# Mutational analysis of a minibinder against CheW

The target was CheW from Alphaproteobacteria, an adaptor protein of bacterial chemotaxis.

Target sequence: MLVSTFTLGDLYLGIDIILVREINRSMECTPVPGAPNYIRGMLNIRGRVITLFDLKNRLSWSDDPRSGVFNAEIGNDGKPAKQYNVILKTRSEVAQIDRDIAMSRCPWSDPVGLVVDQLGDVRDIVDDTILPSPANLRGISADFVHGVVEFERNLLVILDVAQVLGFEQNAA

The site combined strands bearing both hydrophobic and charged side chains with neighbouring helices and loops. A 75-residue helical minibinder faced it mainly through helices 1 and 3.

Starting binder sequence: MLDVERLTALAYYLMDNAKGPRARKHLEEFLAEAEEISRKSNDTAKEREDMTPFLINVLIEFFAIARIEEKEAQQ

Predicted complex (target, then binder):
Amino acid sequence: MLVSTFTLGDLYLGIDIILVREINRSMECTPVPGAPNYIRGMLNIRGRVITLFDLKNRLSWSDDPRSGVFNAEIGNDGKPAKQYNVILKTRSEVAQIDRDIAMSRCPWSDPVGLVVDQLGDVRDIVDDTILPSPANLRGISADFVHGVVEFERNLLVILDVAQVLGFEQNAA
Amino acid sequence: MLDVERLTALAYYLMDNAKGPRARKHLEEFLAEAEEISRKSNDTAKEREDMTPFLINVLIEFFAIARIEEKEAQQ
Repeated sequence: MLVSTFTLGDLYLGIDIILVREINRSMECTPVPGAPNYIRGMLNIRGRVITLFDLKNRLSWSDDPRSGVFNAEIGNDGKPAKQYNVILKTRSEVAQIDRDIAMSRCPWSDPVGLVVDQLGDVRDIVDDTILPSPANLRGISADFVHGVVEFERNLLVILDVAQVLGFEQNAA
Repeated sequence: MLDVERLTALAYYLMDNAKGPRARKHLEEFLAEAEEISRKSNDTAKEREDMTPFLINVLIEFFAIARIEEKEAQQ
């Protein structure tokens, strides 16, 4: 599995790159009045309207000042750190590539994106090395986690994107 | 921290594992672009930061094409 990696504060996260449509730098978006706090806003890219999730708020990752997205992230040139948008493919777009993955892992039909702090490497992960999520992963619900991968001194958390977006709460 | 050299090294590794002609061609185009970026005065730290999403987006397309070709070969 080829994994697009990124960070939220000191968390090292990733998603299956087959689910990713495009990555771009964070840009101004339109707030949605009355939306939950994990909805950052709406973004229009070339006529396509995209709902942006504030991934930190969605995961309930610490409002803790120590993780301080605002304060911990300064670019190498001393400027304020910029965030990135990880724009996802829709179910129909994934189905054009791999129908089985689209049907099993992509319940969303509307364009969405995830706001992240920094981009990491793209990694080729051997599927057999992916372990089940621990019951409590630094306060993040195991329901949001597809699995974890151990590196030398780091843990890569592979997200369950459908759960992050609020789908497949297992109503069936 | 992501950089062009790490992405280029991954692309060379994936070249050896590309099974279909379309995925291989796409990866060759990525490598040619990465080499051009490295040769130009555009390999400053700022330029590398600006190119990071672009290079990842090329790999996104590569993986999509490679998966399609893999599925076609299994008909």

All structures and effects on binding were computed rather than measured. Each design was made from, and compared with, the best one so far, called the working design.

## F30S

For the F30S variant, the predicted affinity improved, and it became the working design. Position 30, in binder helix 2, had no stable target contact as either phenylalanine or serine. Elsewhere, binder I60 gained target I23 and binder F63 lost target I18, but these shifts did not clearly explain the gain.

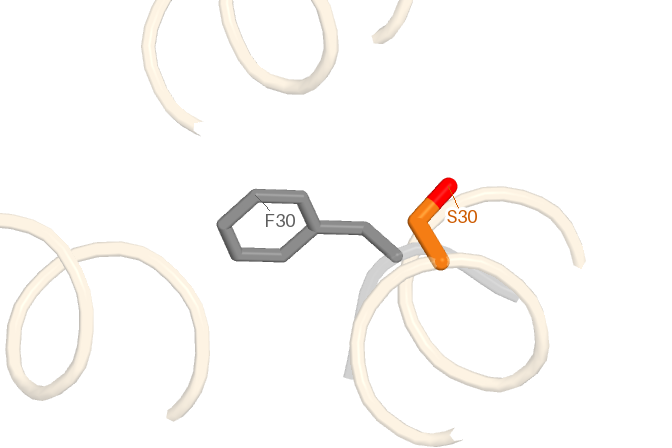
F30S, with the old binder overlaid on the new pose, the old side chain gray and the new one orange; target residues, blue in close-ups, are too distant to appear. The close-ups each come from a single predicted structure, whose polar contacts are dashed; some don't hold up in repeat predictions, and the text doesn't count them.

## N57D

Our model estimated that N57D greatly diminished binding, and it was not kept. In helix 3, N57 had rested against target E22 and I23 and hydrogen-bonded to the I23 backbone. Aspartate retained none of this, and the binder's pose changed. Losing the amide donor and placing a negative charge near target E22 may both have contributed.

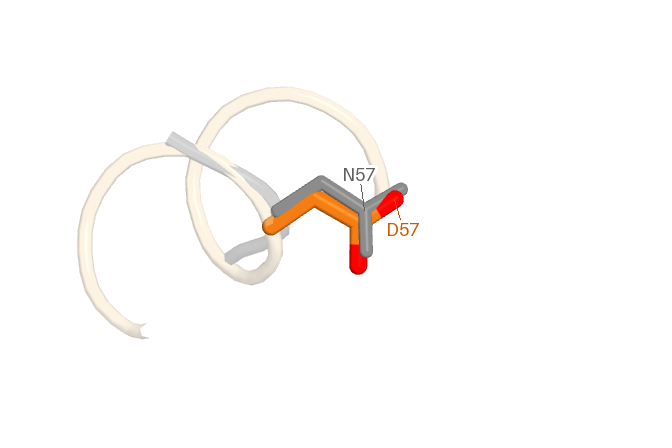
N57D, with the old binder overlaid on the new pose and no target residue near enough to draw.

## L10A

The binder with L10A was predicted to roughly match the working design, which stayed unchanged. This helix 1 leucine had only grazed target V122, and alanine lost the contact, suggesting that it contributed little.

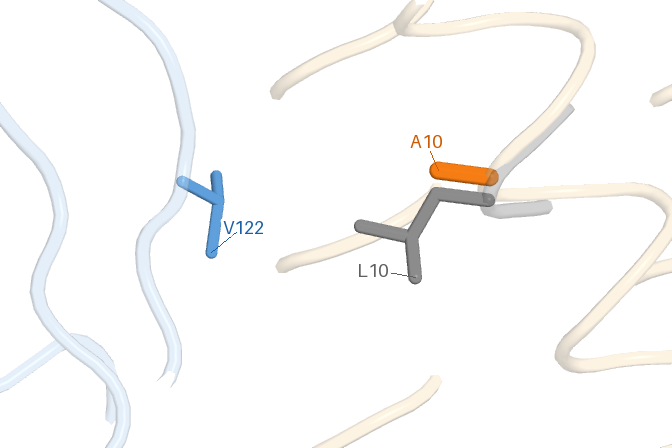
L10A beside target V122.

## D3F and K71Y

Against the working design, the D3F/K71Y variant was predicted to bind more weakly and was set aside. In helix 1, F3 lay against target L119, G120 and D121, where aspartate had only brushed D121, while binder L2 lost those same three residues. In helix 3, tyrosine gave up the packing and salt bridge between K71 and target D98. That loss was a plausible cause, although neither mutation was tested alone.

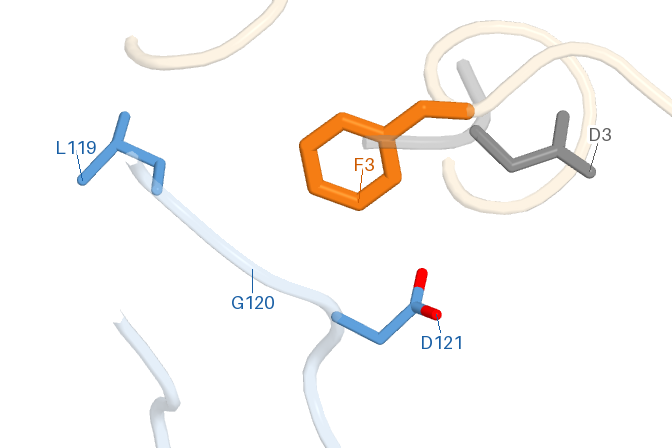
D3F beside target L119, G120 and D121.

## K71W

For the K71W variant, the computed affinity declined sharply, so lysine stayed. Tryptophan made no lasting target contact, and the salt bridge to target D98 disappeared. Both aromatic replacements thus suggested that this acidic part of the target preferred a flexible, positively charged partner.

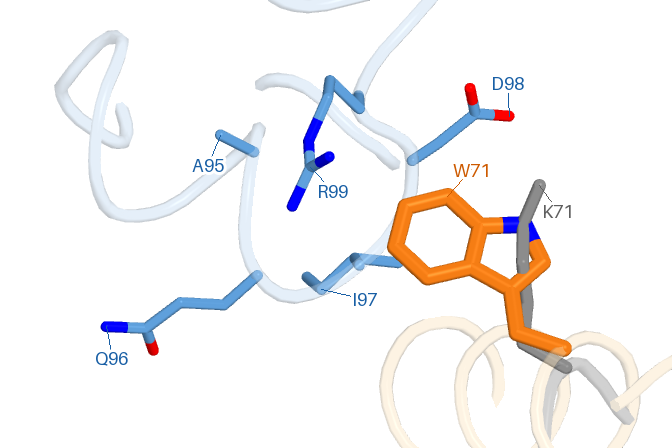
K71W with target residues A95 through R99.

## P53I

Our model estimated that P53I boosted binding, and it joined F30S in the working design. Isoleucine preserved the proline's contacts with target Y84 and L119 and added target R25. Binder L7 also reached target V122 and binder E49 hydrogen-bonded to target Y84, although binder T52 lost target L119 and binder K46 approached the like-charged target R25. The gain may have reflected fuller hydrophobic packing, or the return of a backbone hydrogen-bond donor to helix 3.

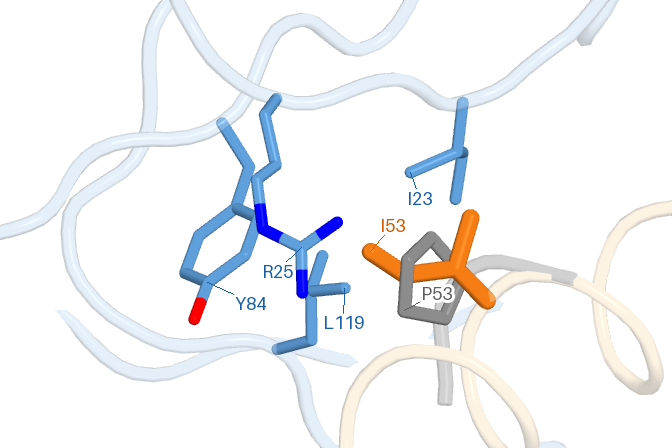
P53I among target I23, R25, Y84 and L119.

## I56H and F63Y

The binder with I56H and F63Y was about level with the working design in predicted affinity, and neither helix 3 mutation was adopted. H56 maintained contact with target I23 and V122 and added a hydrogen bond to target S4. Y63 met target L2, I17 and I18, as phenylalanine had, while binder L2 lost target L119. The cost of burying polar groups may have offset the new bond.

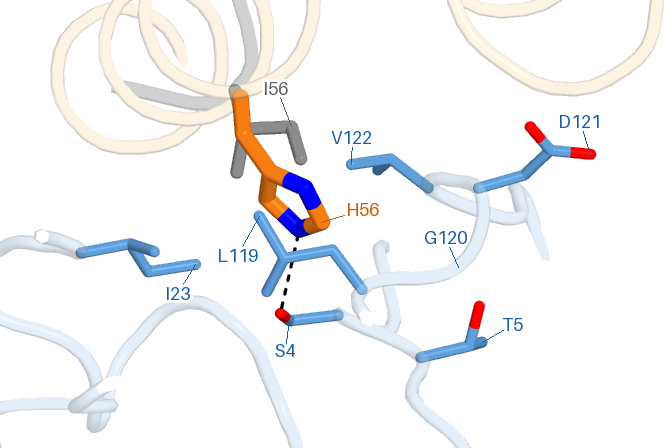
I56H with nearby target residues, including S4, I23 and V122.

## I60Y

Compared with the working design, the I60Y variant was expected to bind about equally well, and isoleucine remained. From helix 3, tyrosine still touched target I17, V20 and E22, exchanged R21 for I23 and S4, and hydrogen-bonded to S4. However, binder L7, L10 and I56 all lost contact with target V122, possibly cancelling any local gain.

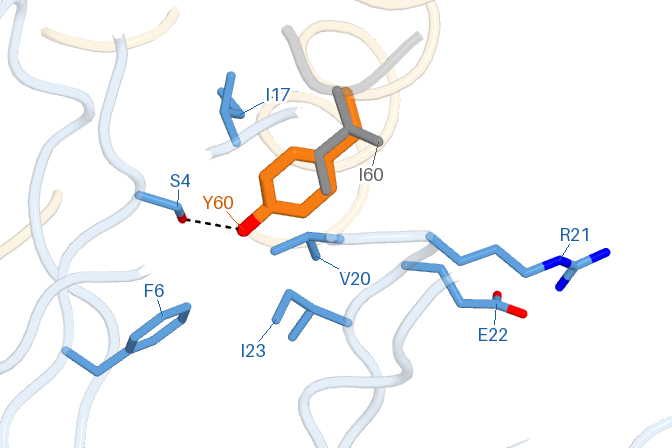
I60Y with nearby target residues, including S4, I17, V20, E22 and I23.

## D3W

For the D3W variant, the modelled affinity held steady, and the mutation was not retained. Tryptophan covered target G120 and D121 and hydrogen-bonded to the target L119 backbone, while binder L7 gained target D121. As in the design containing D3F, binder L2 lost target L119 and G120, suggesting that the two neighbouring binder positions competed for one surface.

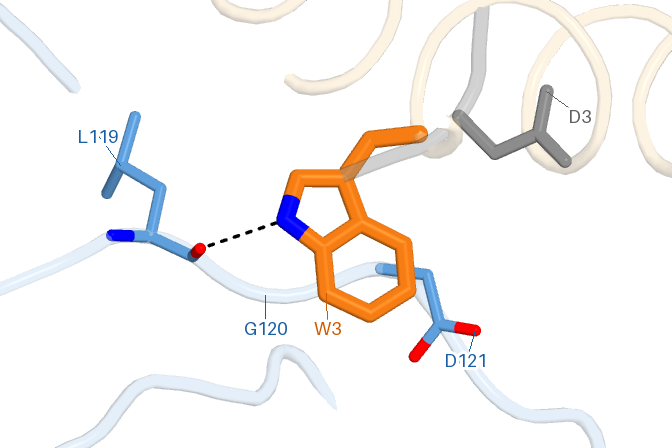
D3W beside target L119, G120 and D121.

## N57I and L59F

Our model estimated that N57I and L59F together diminished binding, and both helix 3 mutations were dropped. F59 contacted target V122 as leucine had, whereas I57 only skimmed target I23 and could not hydrogen-bond to its backbone. Together with N57D, this pointed to the missing bond, though a cost from L59F could not be excluded.

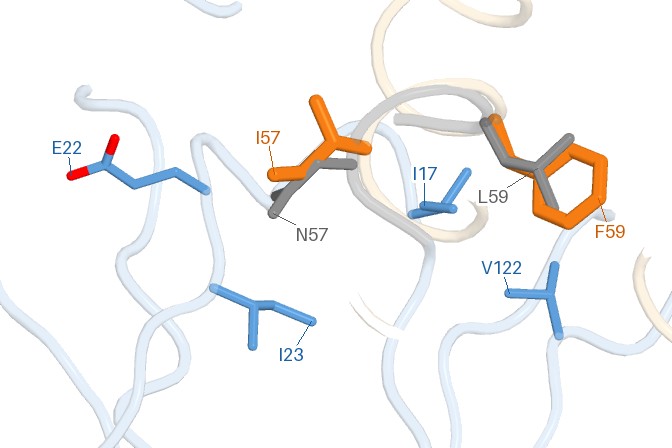
N57I and L59F with target I17, E22, I23 and V122.

## L2I

The binder with L2I was predicted to perform much like the working design and did not replace it. Leucine, in the binder's N-terminal loop, had leaned on target L119 and G120, whereas isoleucine found no consistent partner. Those loop contacts therefore appeared dispensable.

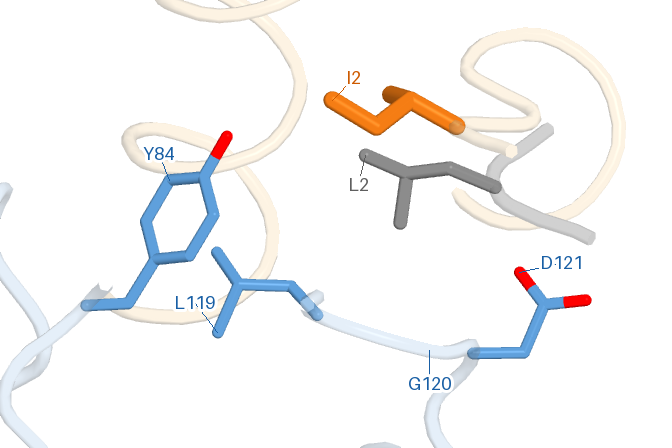
Binder mutation L2I with target Y84, L119, G120 and D121.

## I68F

Set against the working design, the I68F variant had similar predicted affinity and was not carried forward. In helix 3, isoleucine's packing against target I97 gave way to light contact with target Q96 and I97. Binder R67 gained target I18 and binder K71 formed a salt bridge with target D100, perhaps compensating.

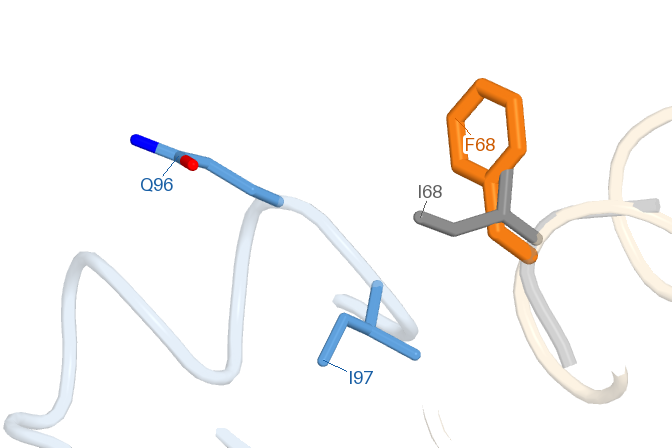
I68F beside target Q96 and I97.

## I68K

For the I68K variant, the predicted affinity was essentially unchanged, and I68 again stayed. Lysine preserved the contact with target I97, presumably through the aliphatic part of its side chain. The position thus seemed tolerant of quite different chemistry.

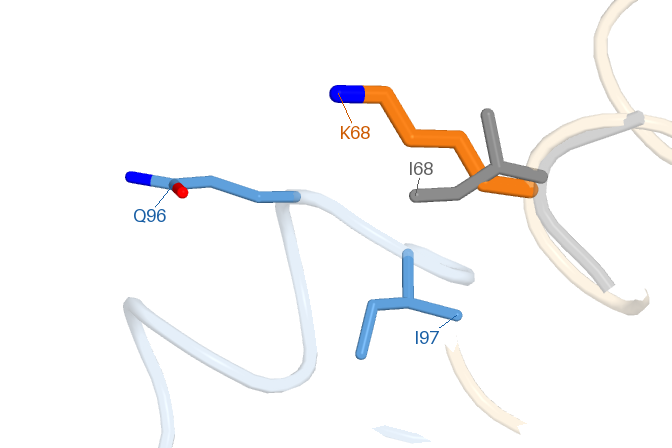
I68K beside target Q96 and I97.

## D3I and F63A

Our model estimated that D3I with F63A strengthened binding, and both entered the working design. I3 settled against target G120 and D121, replacing an aspartate that had lightly touched the like-charged D121. A63 kept only marginal contact with target L2, I17 and I18, against which phenylalanine had packed. Meanwhile, binder L14 and F62 reached target L2, binder L7 gained target D121, and binder L2 lost target L119 and G120.

The smaller residue at position 63 may have let its neighbours approach the target. Charge removal at position 3 may also have helped, although it had brought no net gain in D3W. Neither mutation could be credited alone.

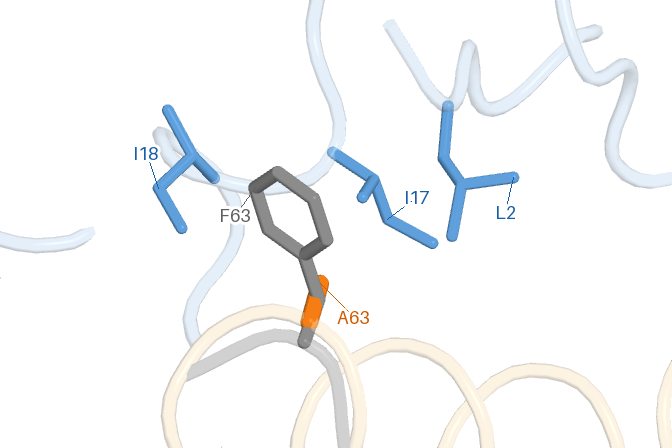
F63A facing target L2, I17 and I18.

## D50F

The binder with D50F approximately matched the working design in computed affinity, so aspartate was retained. In helix 3, phenylalanine gave up the salt bridge to target R25 and formed no stable contact. Binder E49 also lost packing against target R25 and K82. In possible compensation, binder K46 no longer sat near the like-charged target R25, and binder R6 gained packing against target D121.

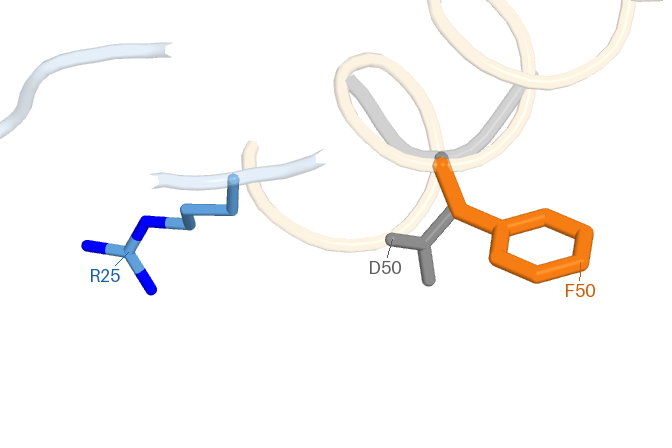
D50F near target R25.

## The design with D3I, F30S, P53I and F63A

The best design overall carried D3I, F30S, P53I and F63A. It was predicted to bind far better than the starting binder, and its interface was modelled with confidence.

Final binder sequence: MLIVERLTALAYYLMDNAKGPRARKHLEESLAEAEEISRKSNDTAKEREDMTIFLINVLIEFAAIARIEEKEAQQ

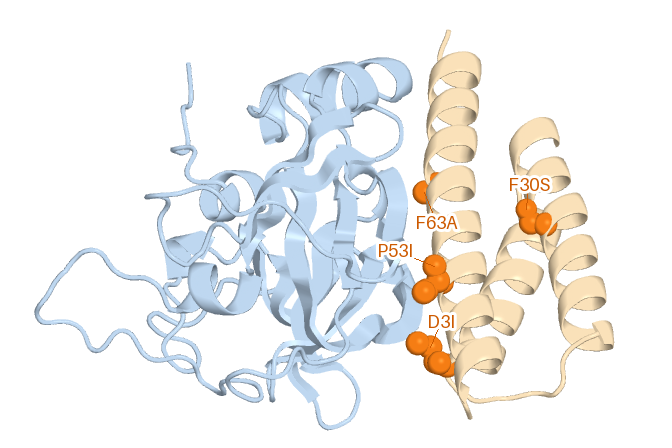
The final complex, with the target pale blue, the binder pale orange and the side chains that differ from the start shown as orange spheres.

## What the predictions favored

Helix 3 carried most of the modelled interface. The predictions favored a hydrophobic face, with isoleucine rather than proline at binder position 53 against target R25 and Y84. Binder I56, L59 and I60 covered the patch formed by target I17, V20, I23, L119 and V122, and helix 1 added aliphatic contacts along target G120 to V122. Binder I3 and a small residue at position 63 were favored as a pair, and serine was preferred to phenylalanine at position 30, outside the interface.

Two polar binder positions appeared most worth preserving: an asparagine at 57 to hydrogen-bond with the target I23 backbone, and a lysine at 71 facing target D98 and D100. Binder positions 2, 10, 50 and 68 tolerated the replacements tried, while extra hydrogen bonds to target S4 or L119 brought no predicted benefit. The predictions argued against aspartate, and probably isoleucine, at position 57, and against tryptophan, and probably tyrosine, at position 71.